# Side-chain swaps in an antibody Fv directed at MftB

The target is MftB, a bacterial chaperone of mycofactocin biosynthesis.

Target sequence: MRSESVCLLNEGVQVRSERFGLLFYDYRGPRLYFLPTKDLIKDHFFNGKHTVSNLIEYICAKHREWPCLMVKKWLNHALDMLEGKGLIYEQSVC

The site spans a helical face, neighbouring strands and nearby loops. The binder is an antibody Fv, numbered sequentially along each chain.

Starting design: VH: EVQLVQSGAEVKKPGASVKVSCKASGYSFLLYNMHWVRQAPGQGLEWIGYINLFFGQKTYARKFQGRVTMTADTSTSTVYMELSSLRSEDTAVYYCARSDQFEPAPLDYWGQGTLVTVSS VL: DVQVTQSPSSLSASVGDRVTITCRSSQSINLLFGENGLSWYLHKPGKAPQLLIYEVSSRASGVPDRFSGSGSGTDFTLTISSLQPEDFATYYCQQYDNDLYTFGQGTKVEIK

Backbone model:
């Protein structure tokens, strides 16, 4: 569980919000990767100012029609995918 | 374990519709896409489309737009594919298959298949 | 629309043979929006298709290491290094680009 962590871009990676998700550019590849998250995750989430739990709470508040447990699972899966691709890393907030 | 269990074989006349079901178990239903793929006798695999179960969005192959509808019942973890205005060339085995919502998104688990026969 | 063409359409081989199947896309895929989405499947009559390879070269769980995938751009290859009796089947490549999934026409591998 990473709820008390922030997510940061790995060195050489940039991100931009697009109409239907996030576009990652990895200079190390070079490679582009599109994550189809609609507007649920803004590119500035990866500046490390907000924890994963902050984002979960925000999404659940805006989308009360979704079970919050499912939002949590969905977000963790998306972040795990980005970390597995070497695009982000997590950092505990101590 | 992931399982996709489909409804039984169907025999239909031209012009009718068919609705095939795919019941999912063993995983978080809303976190994956569900695809439909068919194989007509003597032919290869043909992708029909998918439904995104988290957002509810649907994407259909151009060939099937206007004739196919995909729906889901989250309370039973079941996806449905309805194909209308059936023709003899729609005779095929229809498979459901799941993918991740995020790339890489291969079709990692498949249902057992449902034979749909369209004949007069 | 992306078209995906396999060759050969069929082949005959003996147990122990090295088998190579190629897959060609009409357009280079996923360069703008992520990883290359090229996958390979095995299909036997009366059974569901089985995923073998995804992302060009990654083996799915439980797939023997005699199966390997390679390629880039528009040209991709599935190789079976030493054909086994259970490998006689039809093989499909499958590619996705911009939310569309496209299968090749299939390659039937038959016992000689």
């Amino acid at each position: 569980m990473r709820s008390e962590s922030v997510c940061l871009l790995n060195e050489g990676v940039q991100v931009r919000s697009e109409r239907f998700g996030l576009l990652f550019y990895d200079y190390r590849g070079p490679r582009l990767y599109f994550l189809p998250t609609k507007d649920l995750i803004k590119d500035h989430f990866f500046n490390g100012k907000h924890t994963v739990s902050n984002l979960i709470e925000y999404i659940c508040a805006k989308h009360r029609e979704w079970p919050c447990l499912m939002v949590k699972k969905w977000l963790n899966h998306a972040l795990d995918m980005l970390e597995g691709k070497g695009l982000i890393y997590e950092q505990s907030v101590c | 374990e992931v399982q996709l269990v489909q409804s039984g074989a169907e025999v239909k006349k031209p012009g009718a519709s068919v609705k095939v079901s795919c019941k999912a178990s063993g995983y978080s239903f809303l976190l994956y896409n569900m695809h439909w793929v068919r194989q007509a006798p003597g032919q290869g695999l043909e992708w029909i489309g998918y439904i995104n179960l988290f957002f509810g969005q649907k994407t259909y192959a151009r060939k099937f737009q206007g004739r196919v509808t995909m729906t889901a019942d989250t309370s039973t973890s079941t996806v449905y594919m309805e194909l209308s205005s059936l023709r003899s060339e729609d005779t095929a085995v229809y498979y459901c298959a799941r993918s991740d919502q995020f790339e890489p998104a291969p079709l990692d688990y498949w249902g057992q298949g449902t034979l749909v026969t369209v004949s007069s | 629309d992306v078209q995906v063409t396999q060759s050969p359409s069929s082949l005959s081989a003996s147990v122990g043979d090295r088998v190579t199947i190629t897959c060609r896309s009409s357009q280079s895929i996923n360069l703008l929006f992520g990883e290359n989405g090229l996958s390979w499947y095995l299909h036997k009559p009366g059974k569901a298709p089985q995923l073998l390879i995804y992302e060009v070269s990654s083996r799915a769980s439980g797939v023997p290491d005699r199966f390997s995938g390679s390629g880039s751009g528009t040209d991709f290859t599935l190789t079976i290094s030493s054909l086994q009796p259970e490998d006689f089947a039809t093989y499909y490549c499958q590619q996705y680009d911009n939310d569309l999934y496209t299968f090749g026409q299939g390659t039937k591998v038959e016992i000689k």

On the target, the helical face presents M70, K73, W74, H77, A78, M81 and K85. The strands contribute L23 and R31 to L35, and the loops add P30, P36, T37, K38, L40 and W66. All structures and binding effects described here are computed, and none has been measured. Each trial makes one swap in the baseline, the best design so far, and is compared with it.

Trial 1. Heavy-chain Q101R replaces a CDR-H3 glutamine that hydrogen-bonds to target W74. The result is a large predicted loss. No reliable pose emerges, so the new contacts are unknown, but the longer, charged arginine may be unable to reproduce that bond.

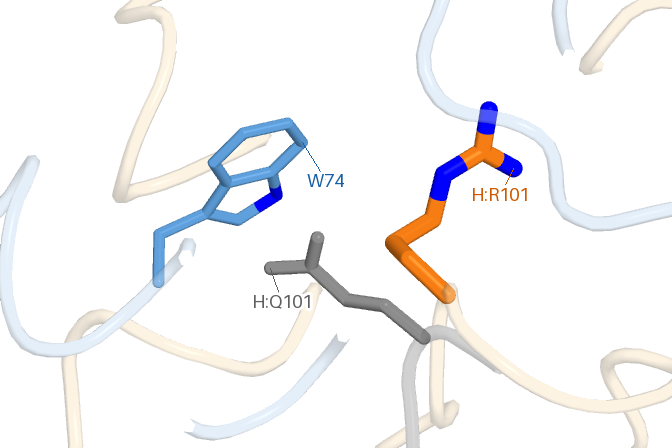
Heavy-chain Q101R beside target W74, with the old side chain in gray, the new one in orange and the target in blue. The close-ups each come from a single predicted structure, whose polar contacts are dashed; the text counts only contacts that most of the models share.

Trial 2. Heavy-chain F54L alters a CDR-H2 ring that rests against target W66 and W74. The swap is expected to reduce affinity. The complex cannot be modelled with confidence, though leucine plausibly covers two tryptophans less well than a flat ring does.

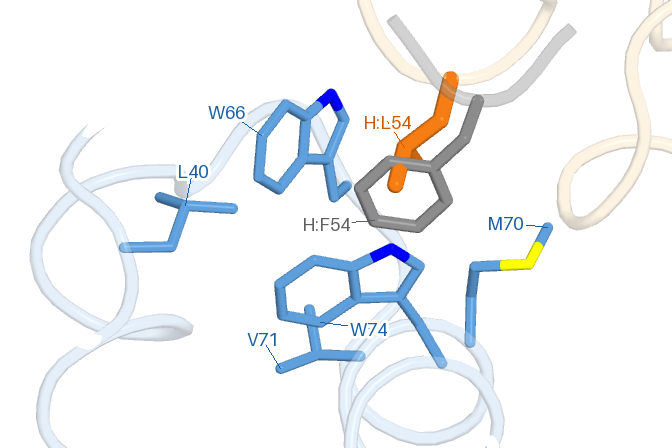
Heavy-chain F54L with target L40, W66, M70, V71 and W74.

Trial 3. Heavy-chain D100L puts leucine in place of a CDR-H3 aspartate that touches and hydrogen-bonds to target H77. It underperforms by a wide margin in silico. The binding geometry is uncertain, but a leucine side chain cannot form a hydrogen bond, which may account for the loss.

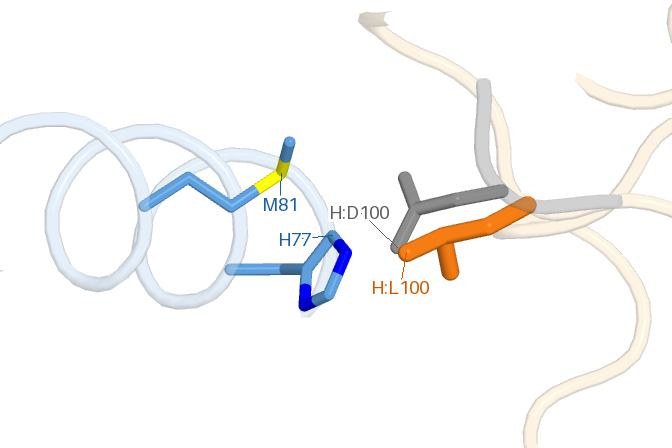
Heavy-chain D100L with target H77 and M81.

Trial 4. Heavy-chain F54V exchanges the ring on target W66 and W74 for valine. This is computed to be strongly unfavorable. Again there is no dependable pose; the short, branched valine probably reaches even less of the tryptophan surface than leucine.

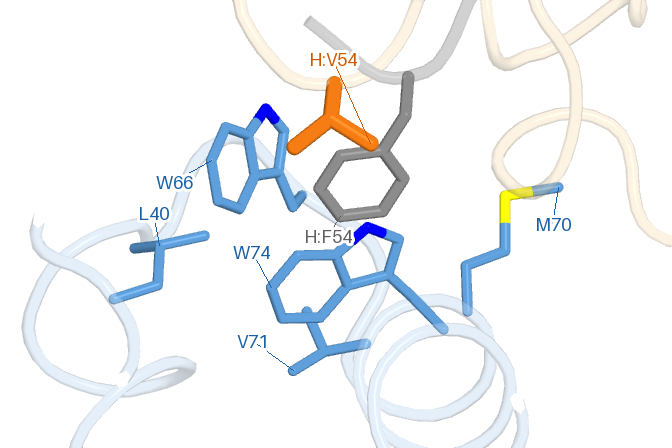
Heavy-chain F54V with target L40, W66, M70, V71 and W74.

Trial 5. Heavy-chain L30F changes a CDR-H1 leucine that lies against target M70. The modelled interface improves greatly, and this design becomes the baseline. The phenylalanine touches both M70 and K73 of the target. Heavy-chain L31 trades its contact with target K73 for H77, and heavy-chain F102 gains a backbone hydrogen bond to target Y33. The broader ring seems to cover the methionine and the lysine's hydrocarbon stem together.

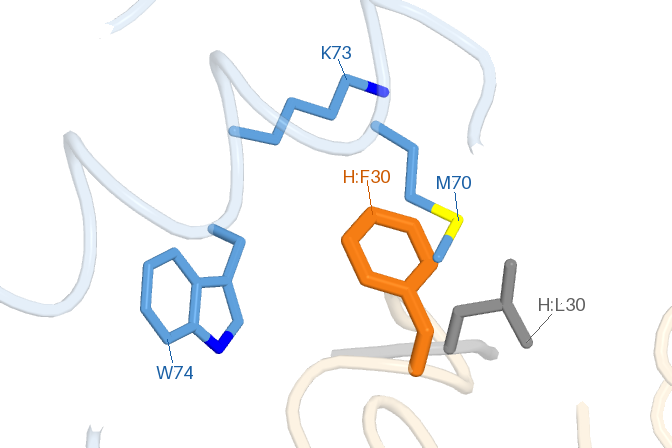
Heavy-chain L30F with target M70, K73 and W74.

Trial 6. Heavy-chain F30D substitutes aspartate for that ring on target M70 and K73. Affinity is expected to fall sharply. The aspartate keeps only M70, and the pose shifts. Some contacts form elsewhere, but heavy-chain F55 leaves target W66 and heavy-chain F102 loses its backbone bond. A small, charged group probably suits this nonpolar patch poorly, despite the nearby lysine.

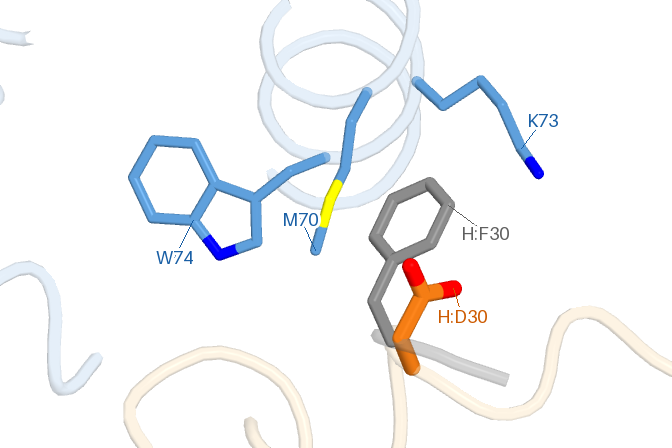
Heavy-chain F30D with target M70, K73 and W74.

Trial 7. Heavy-chain S28D replaces a CDR-H1 serine that only grazes target K73. It yields a predicted gain and joins the baseline. The aspartate forms a salt bridge with K73. Unlike the acid at heavy-chain position 30, it pairs with the lysine while leaving the ring in place, which likely explains the contrast.

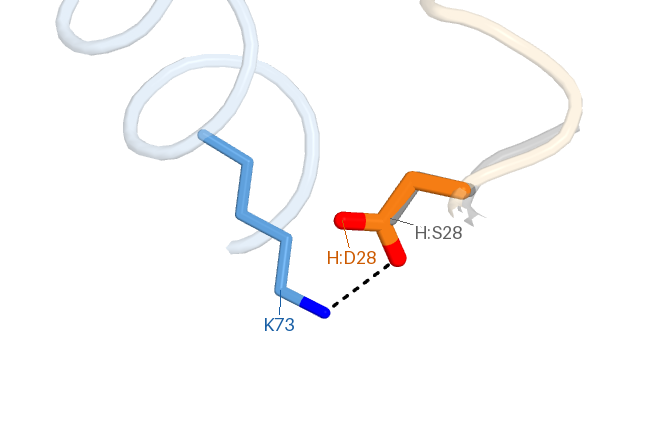
Heavy-chain S28D with target K73.

Trial 8. Heavy-chain F54L is applied to the current baseline, where the ring touches target W66, M70 and W74. The modelled interface deteriorates severely. Leucine retains only W74, and heavy-chain F102 loses target P36 and T37. Light-chain contacts also rearrange, with gains at F33 and a backbone bond lost at L32. The ring apparently spans three target side chains that leucine cannot reach at once.

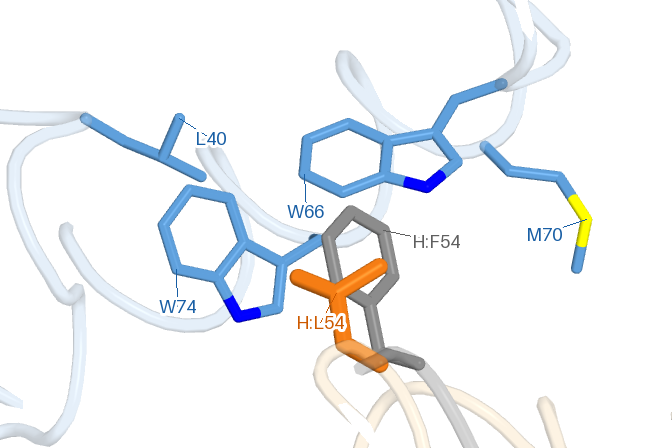
Heavy-chain F54L with target L40, W66, M70 and W74.

Trial 9. Light-chain L32F enlarges a CDR-L1 leucine that touches target P30 and L32 and shares a backbone hydrogen bond with the latter. Predicted affinity is essentially unchanged, and the baseline stands. The ring contacts target L32 alone, without the backbone bond, and light-chain F33 loses its contact with that residue. These contacts may contribute little, or the larger ring may compensate.

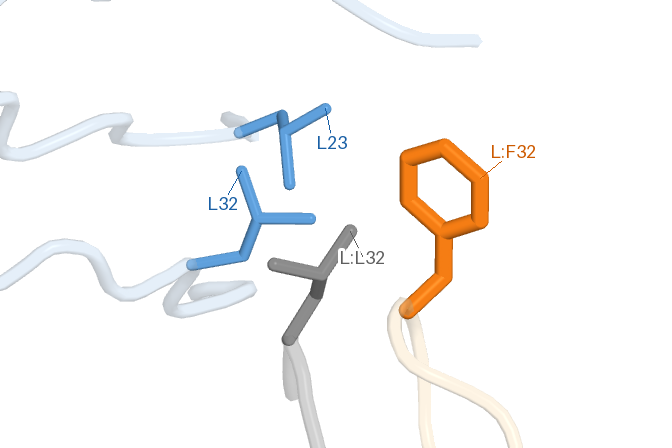
Light-chain L32F with target L23 and L32, the old binder overlaid on the new pose.

Trial 10. Heavy-chain F30M puts methionine where the ring now meets target M70, K73 and W74. A large predicted loss follows. Methionine reaches only M70, while heavy-chain L31 loses target H77 and heavy-chain F102 loses target T37 and its bond to Y33. Since leucine also trails phenylalanine here, ring shape seems to matter beyond hydrophobicity.

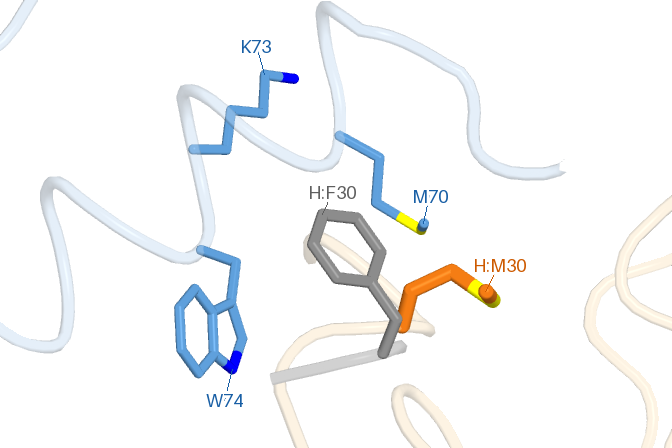
Heavy-chain F30M with target M70, K73 and W74.

Trial 11. Light-chain L32G removes the side chain that touches target P30 and L32. The variant performs about level with the baseline in silico and is not retained. Glycine makes no lasting contact with the target. With both a larger and a smaller residue tolerated, this position appears to add little to predicted affinity.

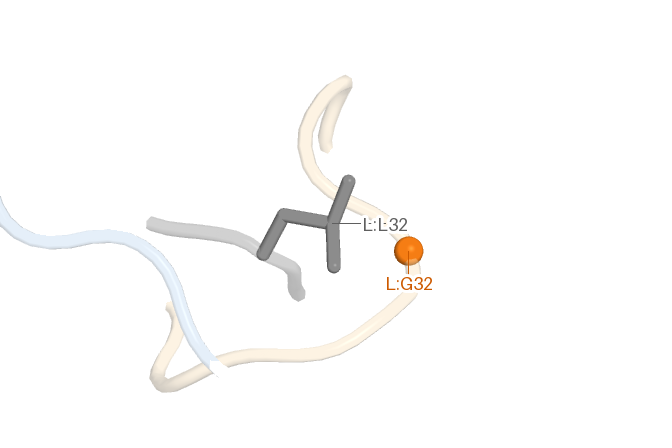
Light-chain L32G, the old binder overlaid on the new pose, with no target residue near enough to draw.

Trial 12. Heavy-chain F55H changes a CDR-H2 ring that sits among target T37, K38, L40, W66 and W74. The swap is computed to be highly unfavorable. Histidine keeps only K38; heavy-chain D100 also loses packing against target H77, and light-chain L32 loses its backbone bond. A smaller, more polar ring is probably a poor match for this largely hydrophobic surface.

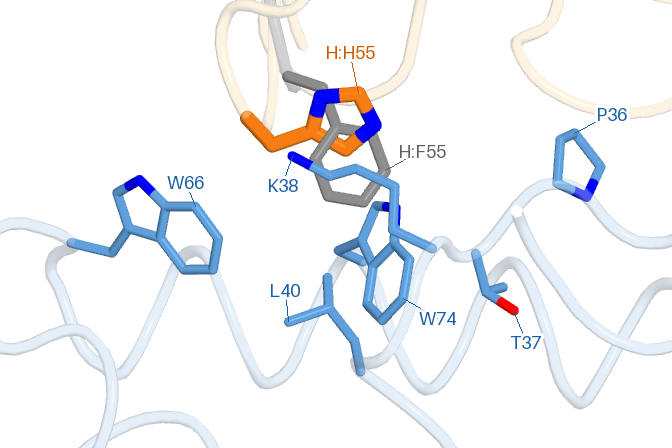
Heavy-chain F55H with target P36, T37, K38, L40, W66 and W74.

Trial 13. Heavy-chain F102N replaces a CDR-H3 residue that contacts target L35, P36, T37, W74, H77, A78 and M81 and makes a backbone hydrogen bond to Y33. It is expected to reduce affinity greatly. Asparagine touches only M81, and the losses spread to heavy-chain F55, D100 and Q101. The phenylalanine likely fills the space between strand and helix and steadies its neighbours, which a small amide cannot do.

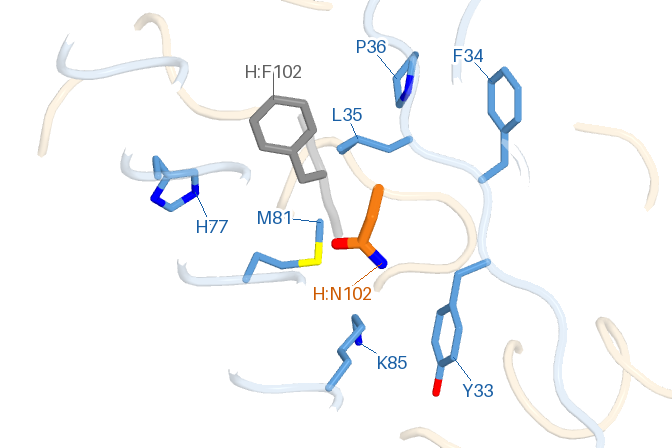
Heavy-chain F102N with target Y33, F34, L35, P36, H77, M81 and K85.

Trial 14. Heavy-chain F102Y adds a hydroxyl to the same ring between the target's strand and helix. The variant underperforms in silico. Tyrosine lies against target Y33, M81 and K85 and hydrogen-bonds to K85. Heavy-chain E103 gains contacts with target F34, but heavy-chain Q101 loses its bond to target W74. The hydroxyl seems to draw the ring out of its nonpolar seat, with the new contacts perhaps making the loss smaller than for asparagine.

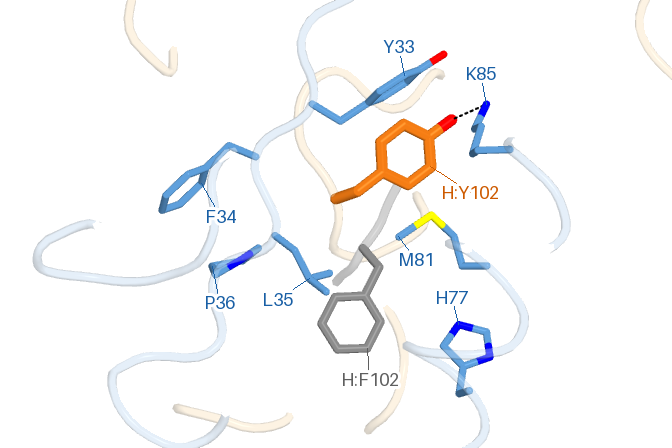
Heavy-chain F102Y with target Y33, F34, L35, P36, H77, M81 and K85.

Trial 15. Light-chain G34L adds a side chain to a CDR-L1 glycine that, in this baseline, only brushes target L32. The swap is expected to enhance affinity and is kept. Leucine contacts target R31, Y33 and K85 and pairs its backbone with target L32. Light-chain E35 also gains contact with target F34 and a hydrogen bond to its backbone. The leucine probably fills unused space against the tyrosine ring and the stems of the two basic residues.

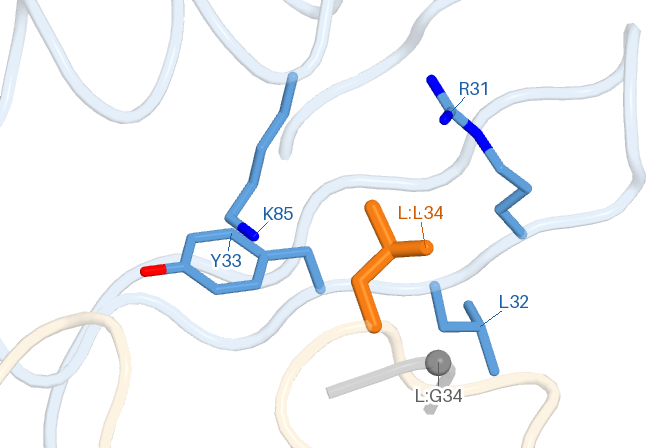
Light-chain G34L with target R31, L32, Y33 and K85.

The best design overall carries heavy-chain S28D + L30F and light-chain G34L. It far outperforms the starting design in silico, and its interface is predicted with confidence.

Final design: VH: EVQLVQSGAEVKKPGASVKVSCKASGYDFFLYNMHWVRQAPGQGLEWIGYINLFFGQKTYARKFQGRVTMTADTSTSTVYMELSSLRSEDTAVYYCARSDQFEPAPLDYWGQGTLVTVSS VL: DVQVTQSPSSLSASVGDRVTITCRSSQSINLLFLENGLSWYLHKPGKAPQLLIYEVSSRASGVPDRFSGSGSGTDFTLTISSLQPEDFATYYCQQYDNDLYTFGQGTKVEIK

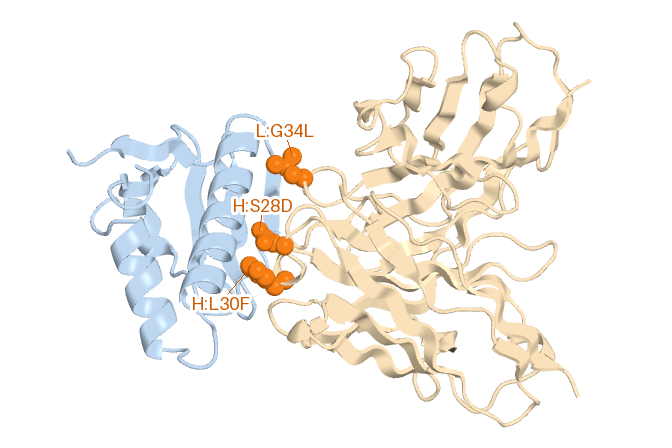
The final complex, with the target in pale blue, the binder in pale orange and the side chains that differ from the start as orange spheres.

Against MftB, the predictions favor a cluster of phenylalanines around target W74. Heavy-chain F30 covers target M70 and K73, heavy-chain F54 and F55 engage target W66 and W74, and heavy-chain F102 sits between strand and helix. Beside this core, they favor the hydrogen-bonding side chains of heavy-chain D100 and Q101, facing target H77 and W74, although only one alternative is tested for each and neither gives a reliable pose.

At the edges, the predictions favor an acid at heavy-chain position 28 to pair with target K73, and a leucine at light-chain position 34 against the strand. Light-chain position 32 tolerates both glycine and phenylalanine. The predictions disfavor giving up the CDR-H3 hydrogen-bond partners or replacing the core rings with the aliphatic, polar or charged residues tried, including relatives as close as histidine at heavy-chain position 55 and tyrosine at heavy-chain position 102.